A lone tyrosine, set on a strand among leucines, isoleucines and scattered charges, was the only aromatic residue at the binding site of this target, a putative Se/S carrier protein-like domain-containing protein from Bacillota.

Target sequence: MLHYLLMCRSLTYAQRASRALERIGITAIITKAPKSATGQGCSYCVKVSEKNLTRSIATLNTAGLGPTRIFLVLDDGSVQEVS

Starting minibinder, 94 residues: QKKKKKKKRVSEMIQSLFRSLIRYAEELDPGFDKLIKKAKKKGGGTIEALKELADEFKKYAIENGDEDALAIAALFAKFIKKLEKLEKKAQKQQ

Here is the predicted structure of the unmutated complex.
């Protein structure tokens, strides 16, 4: 099953994003960005299902928590930036 | 084999983004039903189909003054530009 990773500016932003999405019934799991997606360094993402991508982004943008980068994780495990 | 795998990934990205926009449009306004049925019947396997859907979605957002939807339309325009680049790259082999 396909899912998206919504990169956040910090762990604090990811925590706020996850809470905002959970409030509207969207499962939003905090995870570290894969190294292939960021090169070096620690970045935090919120993982959401494909079906929830667009509503998640709209909600986060309204809350001032919009993602900085967006990645699609394909079934073969590869990570593709869509942003 | 590398070319074929890259082309498959681009197709999967297009289809995923197409489904994601359809889902949002369905949740936003039932008045999209006719447009959505037409878009689903055509399928979302091409950038052209995704562009057409995104253009119609943008038109809806403008007509209704929906700023959140306008932002999503702008985001999808960026996704499409990236997909066009990736598609060209996947096709340029030999």
């Amino acid at each position: 099953m396909l899912h998206y990773l919504l990169m956040c500016r910090s762990l604090t932003y990811a925590q706020r994003a996850s809470r905002a999405l959970e409030r509207i019934g969207i499962t939003a799991i905090i995870t570290k960005a894969p190294k292939s997606a960021t090169g070096q360094g620690c970045s935090y993402c919120v993982k959401v299902s494909e079906k929830n991508l667009t509503r998640s982004i709209a909600t986060l943008n309204t809350a001032g928590l919009g993602p900085t980068r967006i990645f699609l994780v394909l079934d073969d495990g590869s990570v593709q930036e869509v942003s | 084999q590398k070319k074929k795998k890259k082309k498959k990934r681009v197709s999967e990205m297009i289809q995923s983004l197409f489904r994601s926009l359809i889902r949002y449009a369905e949740e936003l306004d039932p008045g999209f039903d006719k447009l959505i049925k037409k878009a689903k019947k055509k399928g979302g396997g091409t950038i052209e189909a995704l562009k057409e859907l995104a253009d119609e979605f943008k038109k809806y957002a403008i007509e209704n003054g929906d700023e959140d939807a306008l932002a999503i339309a702008a985001l999808f325009a960026k996704f499409i530009k990236k997909l066009e680049k990736l598609e060209k790259k996947a096709q340029k082999q030999q």

All structures and binding outcomes here came from computation, and none from experiment.

The binder met the target with its first and fourth helices. Helix 1 ran past that tyrosine, Y4, and the target helix carrying E50, K51 and T54, while helix 4 lay against the target's I57, I70 and C-terminal tail. Each candidate made swaps in the binder and was compared with the working design, the best so far, which at first was the starting sequence.

The predicted interaction between the target and the F79H+K82F candidate suffered badly. On helix 4, F79 had rested against the target's I70, V82 and S83, and K82 had hydrogen-bonded to the backbone of the tail. The swaps put a polar ring on a greasy patch and removed a hydrogen-bond donor. Either could have mattered, but the candidate could not be placed reliably enough to tell.

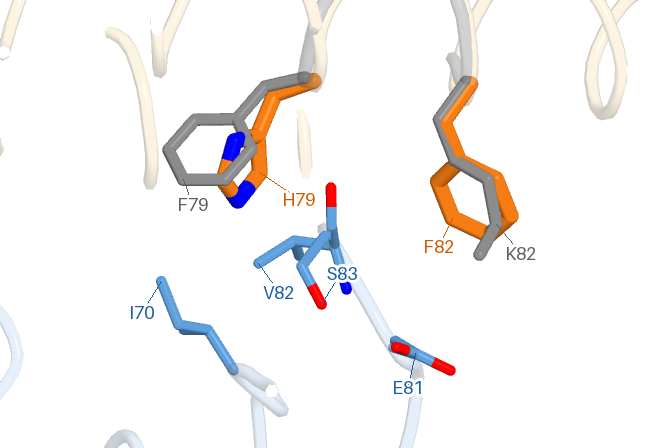
F79H+K82F laid onto the earlier design's pose near target I70, E81, V82 and S83, with old side chains gray, new ones orange and target residues blue. These views use one predicted model apiece and draw its polar contacts as dashes; the discussion ignores those that don't recur across predictions.

Next to the working design, S16G+R23S was predicted to bind far worse. On helix 1, S16 had hydrogen-bonded to the target's Y4 and E50, and R23 had leaned on its K51 despite their shared charge. The smaller replacements hardly reached those partners. Glycine also tends to loosen a helix, which may have added to the cost.

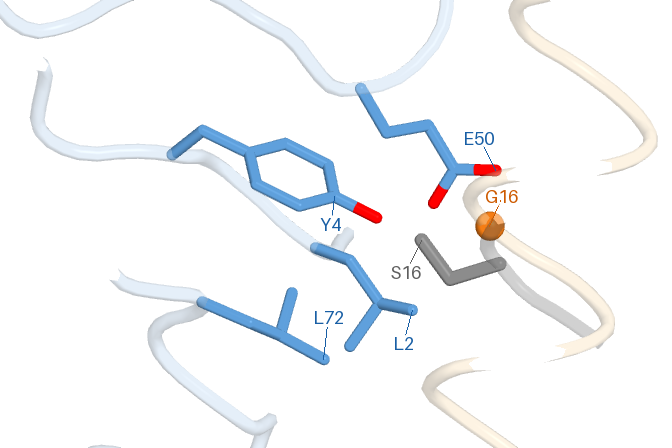
S16G beside target L2, Y4, E50 and L72.

With R9V+F79H, modelled engagement with the target faded. V9 kept contact with the target's L74 and reached Q80, but could not replace the arginine's salt bridge to D76. H79 touched the target's V82 and hydrogen-bonded to its backbone, while letting go of I70 and S83. The new contacts apparently did not repay those surrendered.

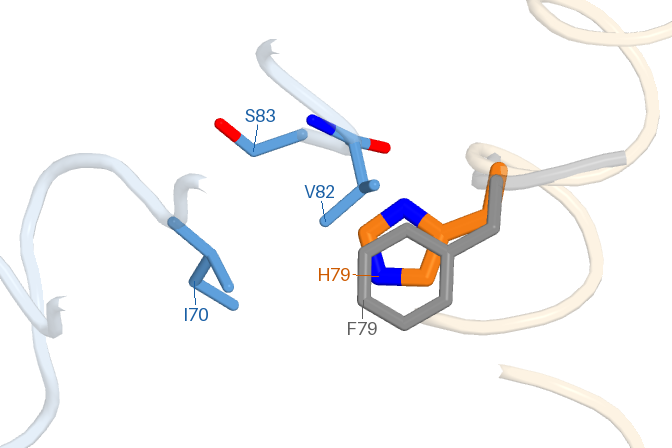
F79H beside target I70, V82 and S83.

Under S20D+R23E, predicted binding went down steeply. The binder's S20 had sat against the target's L53 and hydrogen-bonded to the backbone of E50. No dependable pose emerged, but a carboxylate in that close space would plausibly be costly to strip of water, and both new acids risked repelling E50.

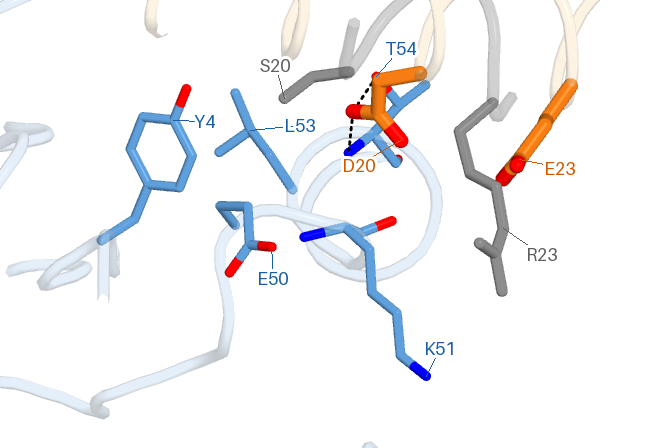
S20D+R23E beside target Y4, E50, K51, L53 and T54.

As for M13N+L75F, computed binding suffered heavily. The binder's M13 had spanned the target's L72, Q80 and V82, and the shorter, polar asparagine lost V82. On helix 4, F75 met the target's I57 as the leucine had, but the binder's I72 lost touch with it. The bulky ring may have crowded its neighbour, though the paired swaps left the cause open.

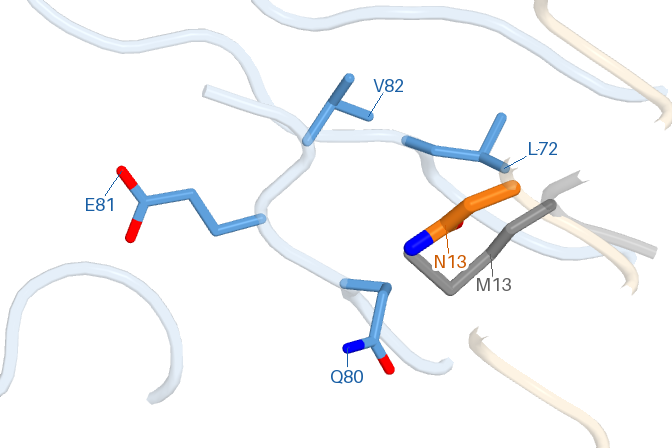
M13N beside target L72, Q80, E81 and V82.

The target's modelled interaction with L17K+D68A weakened sharply. The binder's L17 had nestled against the target's Y4 and V82, and D68 had hydrogen-bonded to its T62. Placing a charge among those hydrophobic side chains was a plausible cause, but the hydrogen bond went too, and the model settled on no trustworthy arrangement.

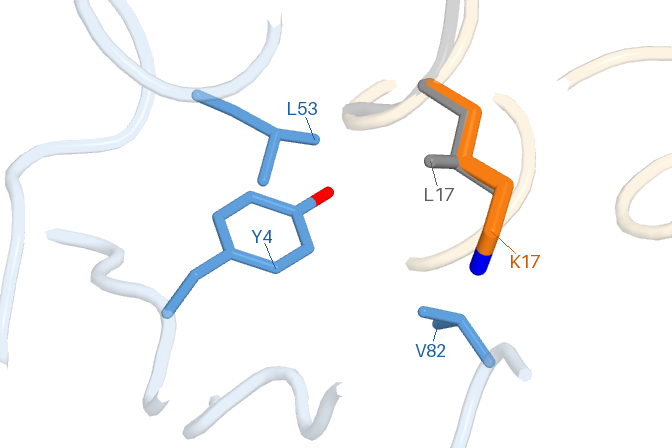
L17K laid onto the earlier design's pose near target Y4, L53 and V82.

Compared with the working design, M13L+L17V was expected to bind worse. L13 retained the methionine's partners, whereas V17 only grazed the target's Y4 and no longer reached V82. That pointed toward position 17, where hydrophobic character without leucine's length seemed insufficient.

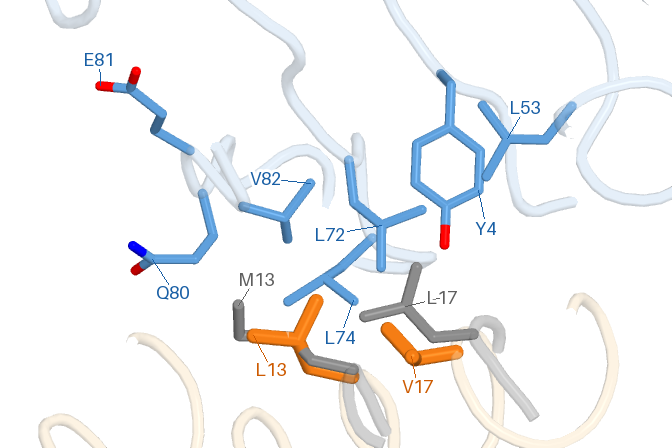
M13L+L17V beside target Y4, L53, L72, L74, Q80, E81 and V82.

The R19Q+F79M candidate's predicted hold on the target slackened. On helix 1, R19 had formed a salt bridge with the target's E50, and the neutral glutamine found no lasting partner. M79 kept the target's V82 but gave up I70 and S83. New hydrogen bonds from the binder's S20 to the target's T54 apparently fell short of compensating.

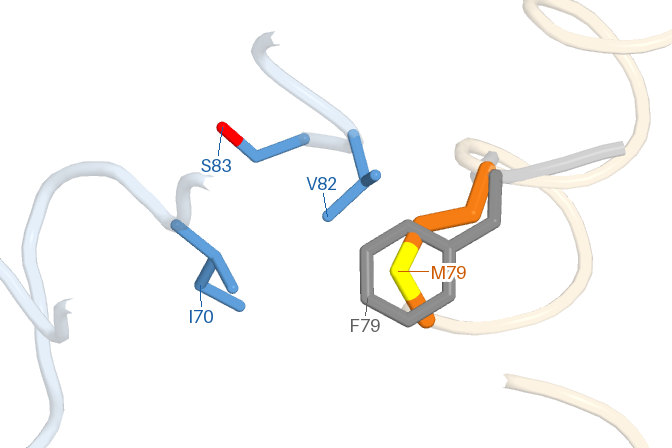
F79M beside target I70, V82 and S83.

S16I+Y24V sent computed binding far down. Isoleucine replaced the hydroxyl that had bonded to the target's Y4 and E50 with a branched hydrocarbon. Valine removed the ring that had lain across the target's T54, R55 and A58. Crowding at one position and a gap at the other were both possible, but the pose was too uncertain to show either.

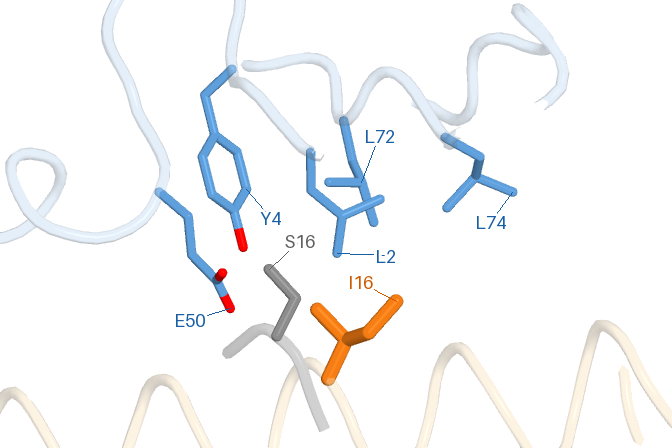
S16I beside target L2, Y4, E50, L72 and L74.

In the case of L17G+R23Y, predicted binding suffered greatly. Y23 still rested on the target's K51, now without a competing charge, but G17 scarcely touched Y4. Farther off, the binder's R9 lost its salt bridge and F79 slipped from the target's I70 and S83. As with valine, shortening position 17 seemed to withdraw support from the interface.

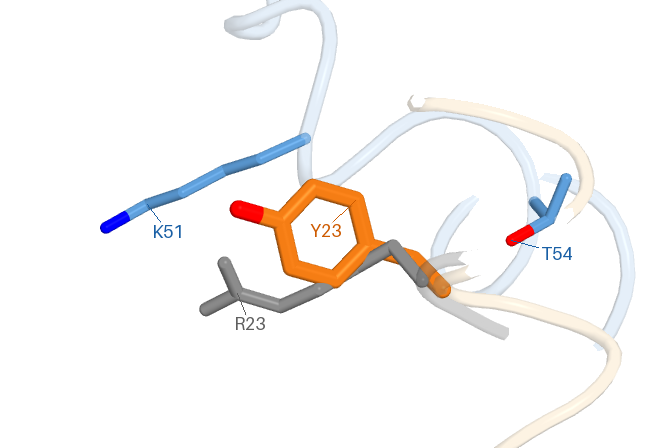
R23Y beside target K51 and T54.

The computed interaction between the target and Y24E+I72Q suffered. E24 hydrogen-bonded to the target's T54 but abandoned R55 and A58. The binder's I72 had covered the target's T54, I57 and A58, whereas glutamine lost I57 and merely brushed the others. This face of the target helix appeared to prefer nonpolar cover.

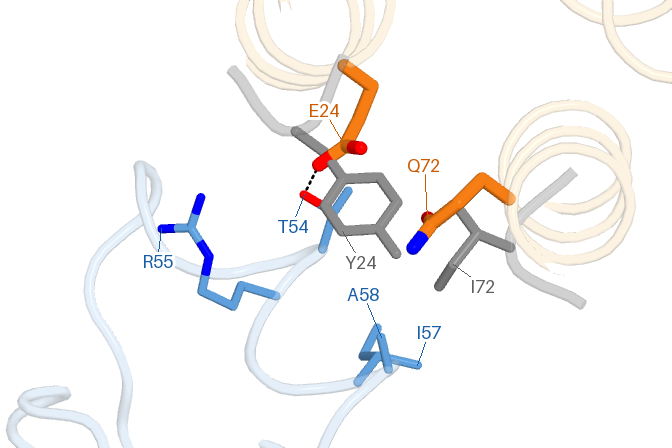
Y24E+I72Q beside target T54, R55, I57 and A58.

Set against the working design, E12Q+F79M was predicted to bind better. On helix 1, E12 had only skimmed the target's L74, near the acidic D75. Neutral Q12 settled against L74 and hydrogen-bonded to D75, probably helped by shedding the negative charge. M79 again touched only the target's V82, and the binder's K82 gained a salt bridge to its E81.

F79M had now appeared in both a loss and a gain, suggesting that its companion swap mattered, although neither was tested alone. E12Q+F79M became the working design.

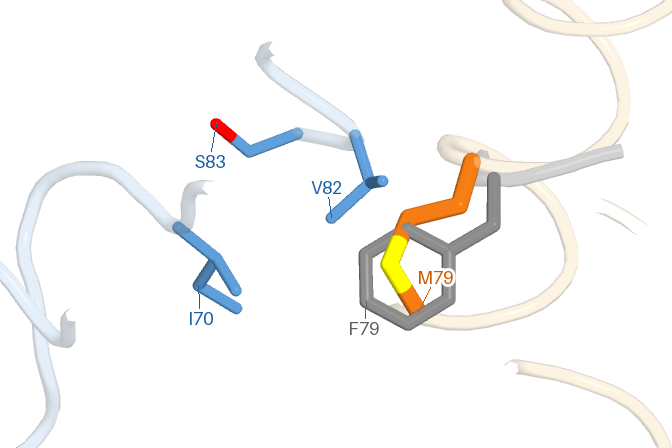
F79M beside target I70, V82 and S83.

With Q12N+R19L, modelled engagement fell away sharply. Asparagine, a carbon shorter than glutamine, lost the hydrogen bond to the target's D75 and hardly met L74. L19 gave up the salt bridge to E50 and made no stable contact in return. Together with R19Q, this suggested that position 19 needed its positive charge.

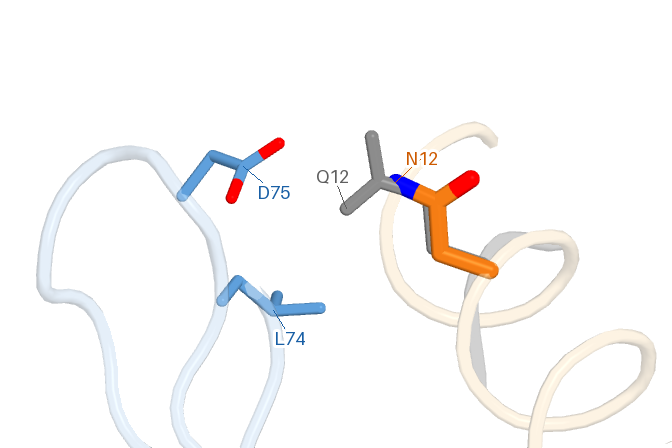
Q12N beside target L74 and D75.

Under S20V+I72M, predicted binding went up. V20 gave up the serine's backbone hydrogen bond to the target's T54, kept L53 and added Y4, which the binder's L17 released. M72 left T54 but held the target's I57 and A58, while the binder's M79 reached I70. Compact valine and flexible methionine plausibly fitted these hydrophobic surfaces better than the aspartate and glutamine tried earlier. Both swaps joined E12Q+F79M in the working design, their separate shares unknown.

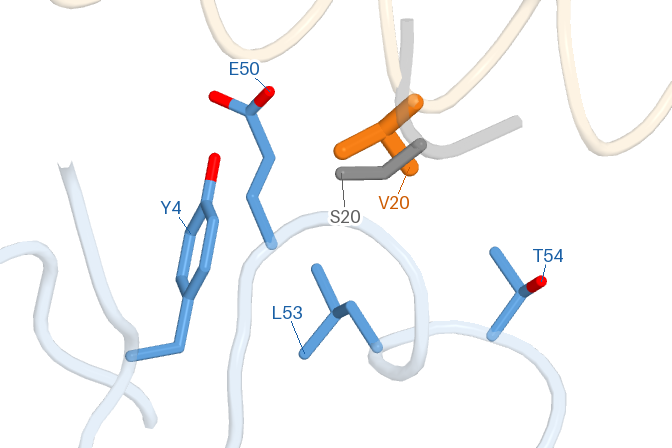
S20V beside target Y4, E50, L53 and T54.

When it came to K82F+L86K, computed binding suffered. F82 spread over the target's E81, V82 and S83 but forfeited the salt bridge to E81. K86 made a hydrogen bond to the target's Q80 where leucine had been idle, and the binder's M79 lost I70. Broader contact with the tail seemed a poor exchange for the charge pair and that packing.

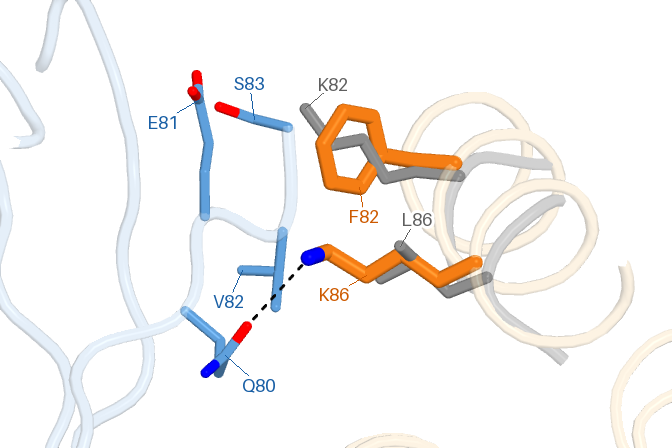
K82F+L86K beside target Q80, E81, V82 and S83.

The predicted interaction with M13A+I14R was essentially unaffected. The methionine had lain against the target's L72, L74 and Q80, while alanine barely reached the leucines. Position 14 had no consistent partner before or after. The binder's K82 also lost its salt bridge and M79 lost I70, with new contacts from R9 and L86 perhaps compensating. The contacts did not really explain the tie, which cautioned against treating any of those losses as decisive alone. The working design was kept.

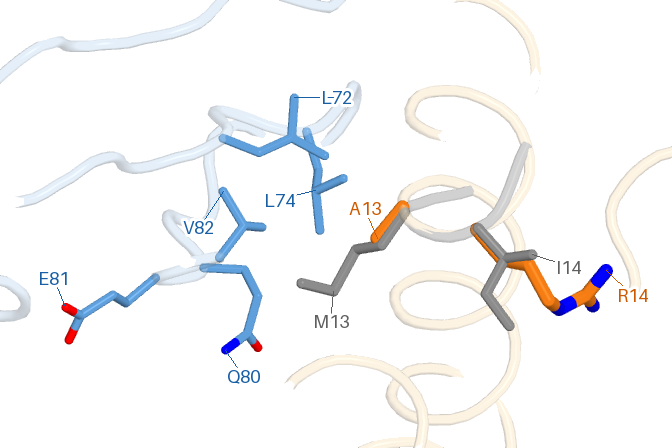
M13A+I14R beside target L72, L74, Q80, E81 and V82.

The best design overall carried E12Q+S20V+I72M+F79M. It had a confidently modelled interface and was predicted to bind far better than the start.

Final sequence: QKKKKKKKRVSQMIQSLFRVLIRYAEELDPGFDKLIKKAKKKGGGTIEALKELADEFKKYAIENGDEDALAMAALFAKMIKKLEKLEKKAQKQQ

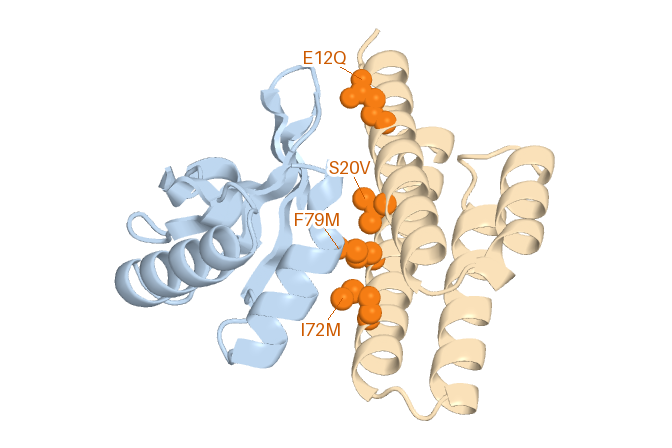
The whole final complex, with the target pale blue, the binder pale orange and side chains that differ from the start as orange spheres.

Because swaps always came in pairs, the preference at each position remained an inference. On helix 1, the predictions favored a hydrophobic centre, with a full-length leucine at 17, a compact valine at 20 against the target's Y4 and L53, and tyrosine kept at 24 over its T54. Around that centre they favored polar groups matched to the target: serine at 16 for Y4 and E50, arginines at 9 and 19 for D76 and E50, and a long, neutral glutamine at 12 for D75. Arginine at 23 was never improved upon, while position 13 could shrink to alanine in the one setting tried.

On helix 4, they favored nonpolar cover for the target's I57, A58, I70 and V82, supplied by methionines at 72 and 79 and leucine at 75, with lysine at 82 facing the tail. They weighed against acids at 20 and 23, a charged or shortened residue at 17, polar replacements at 72 and 79, and removing the positive charges that faced the target's acidic rim.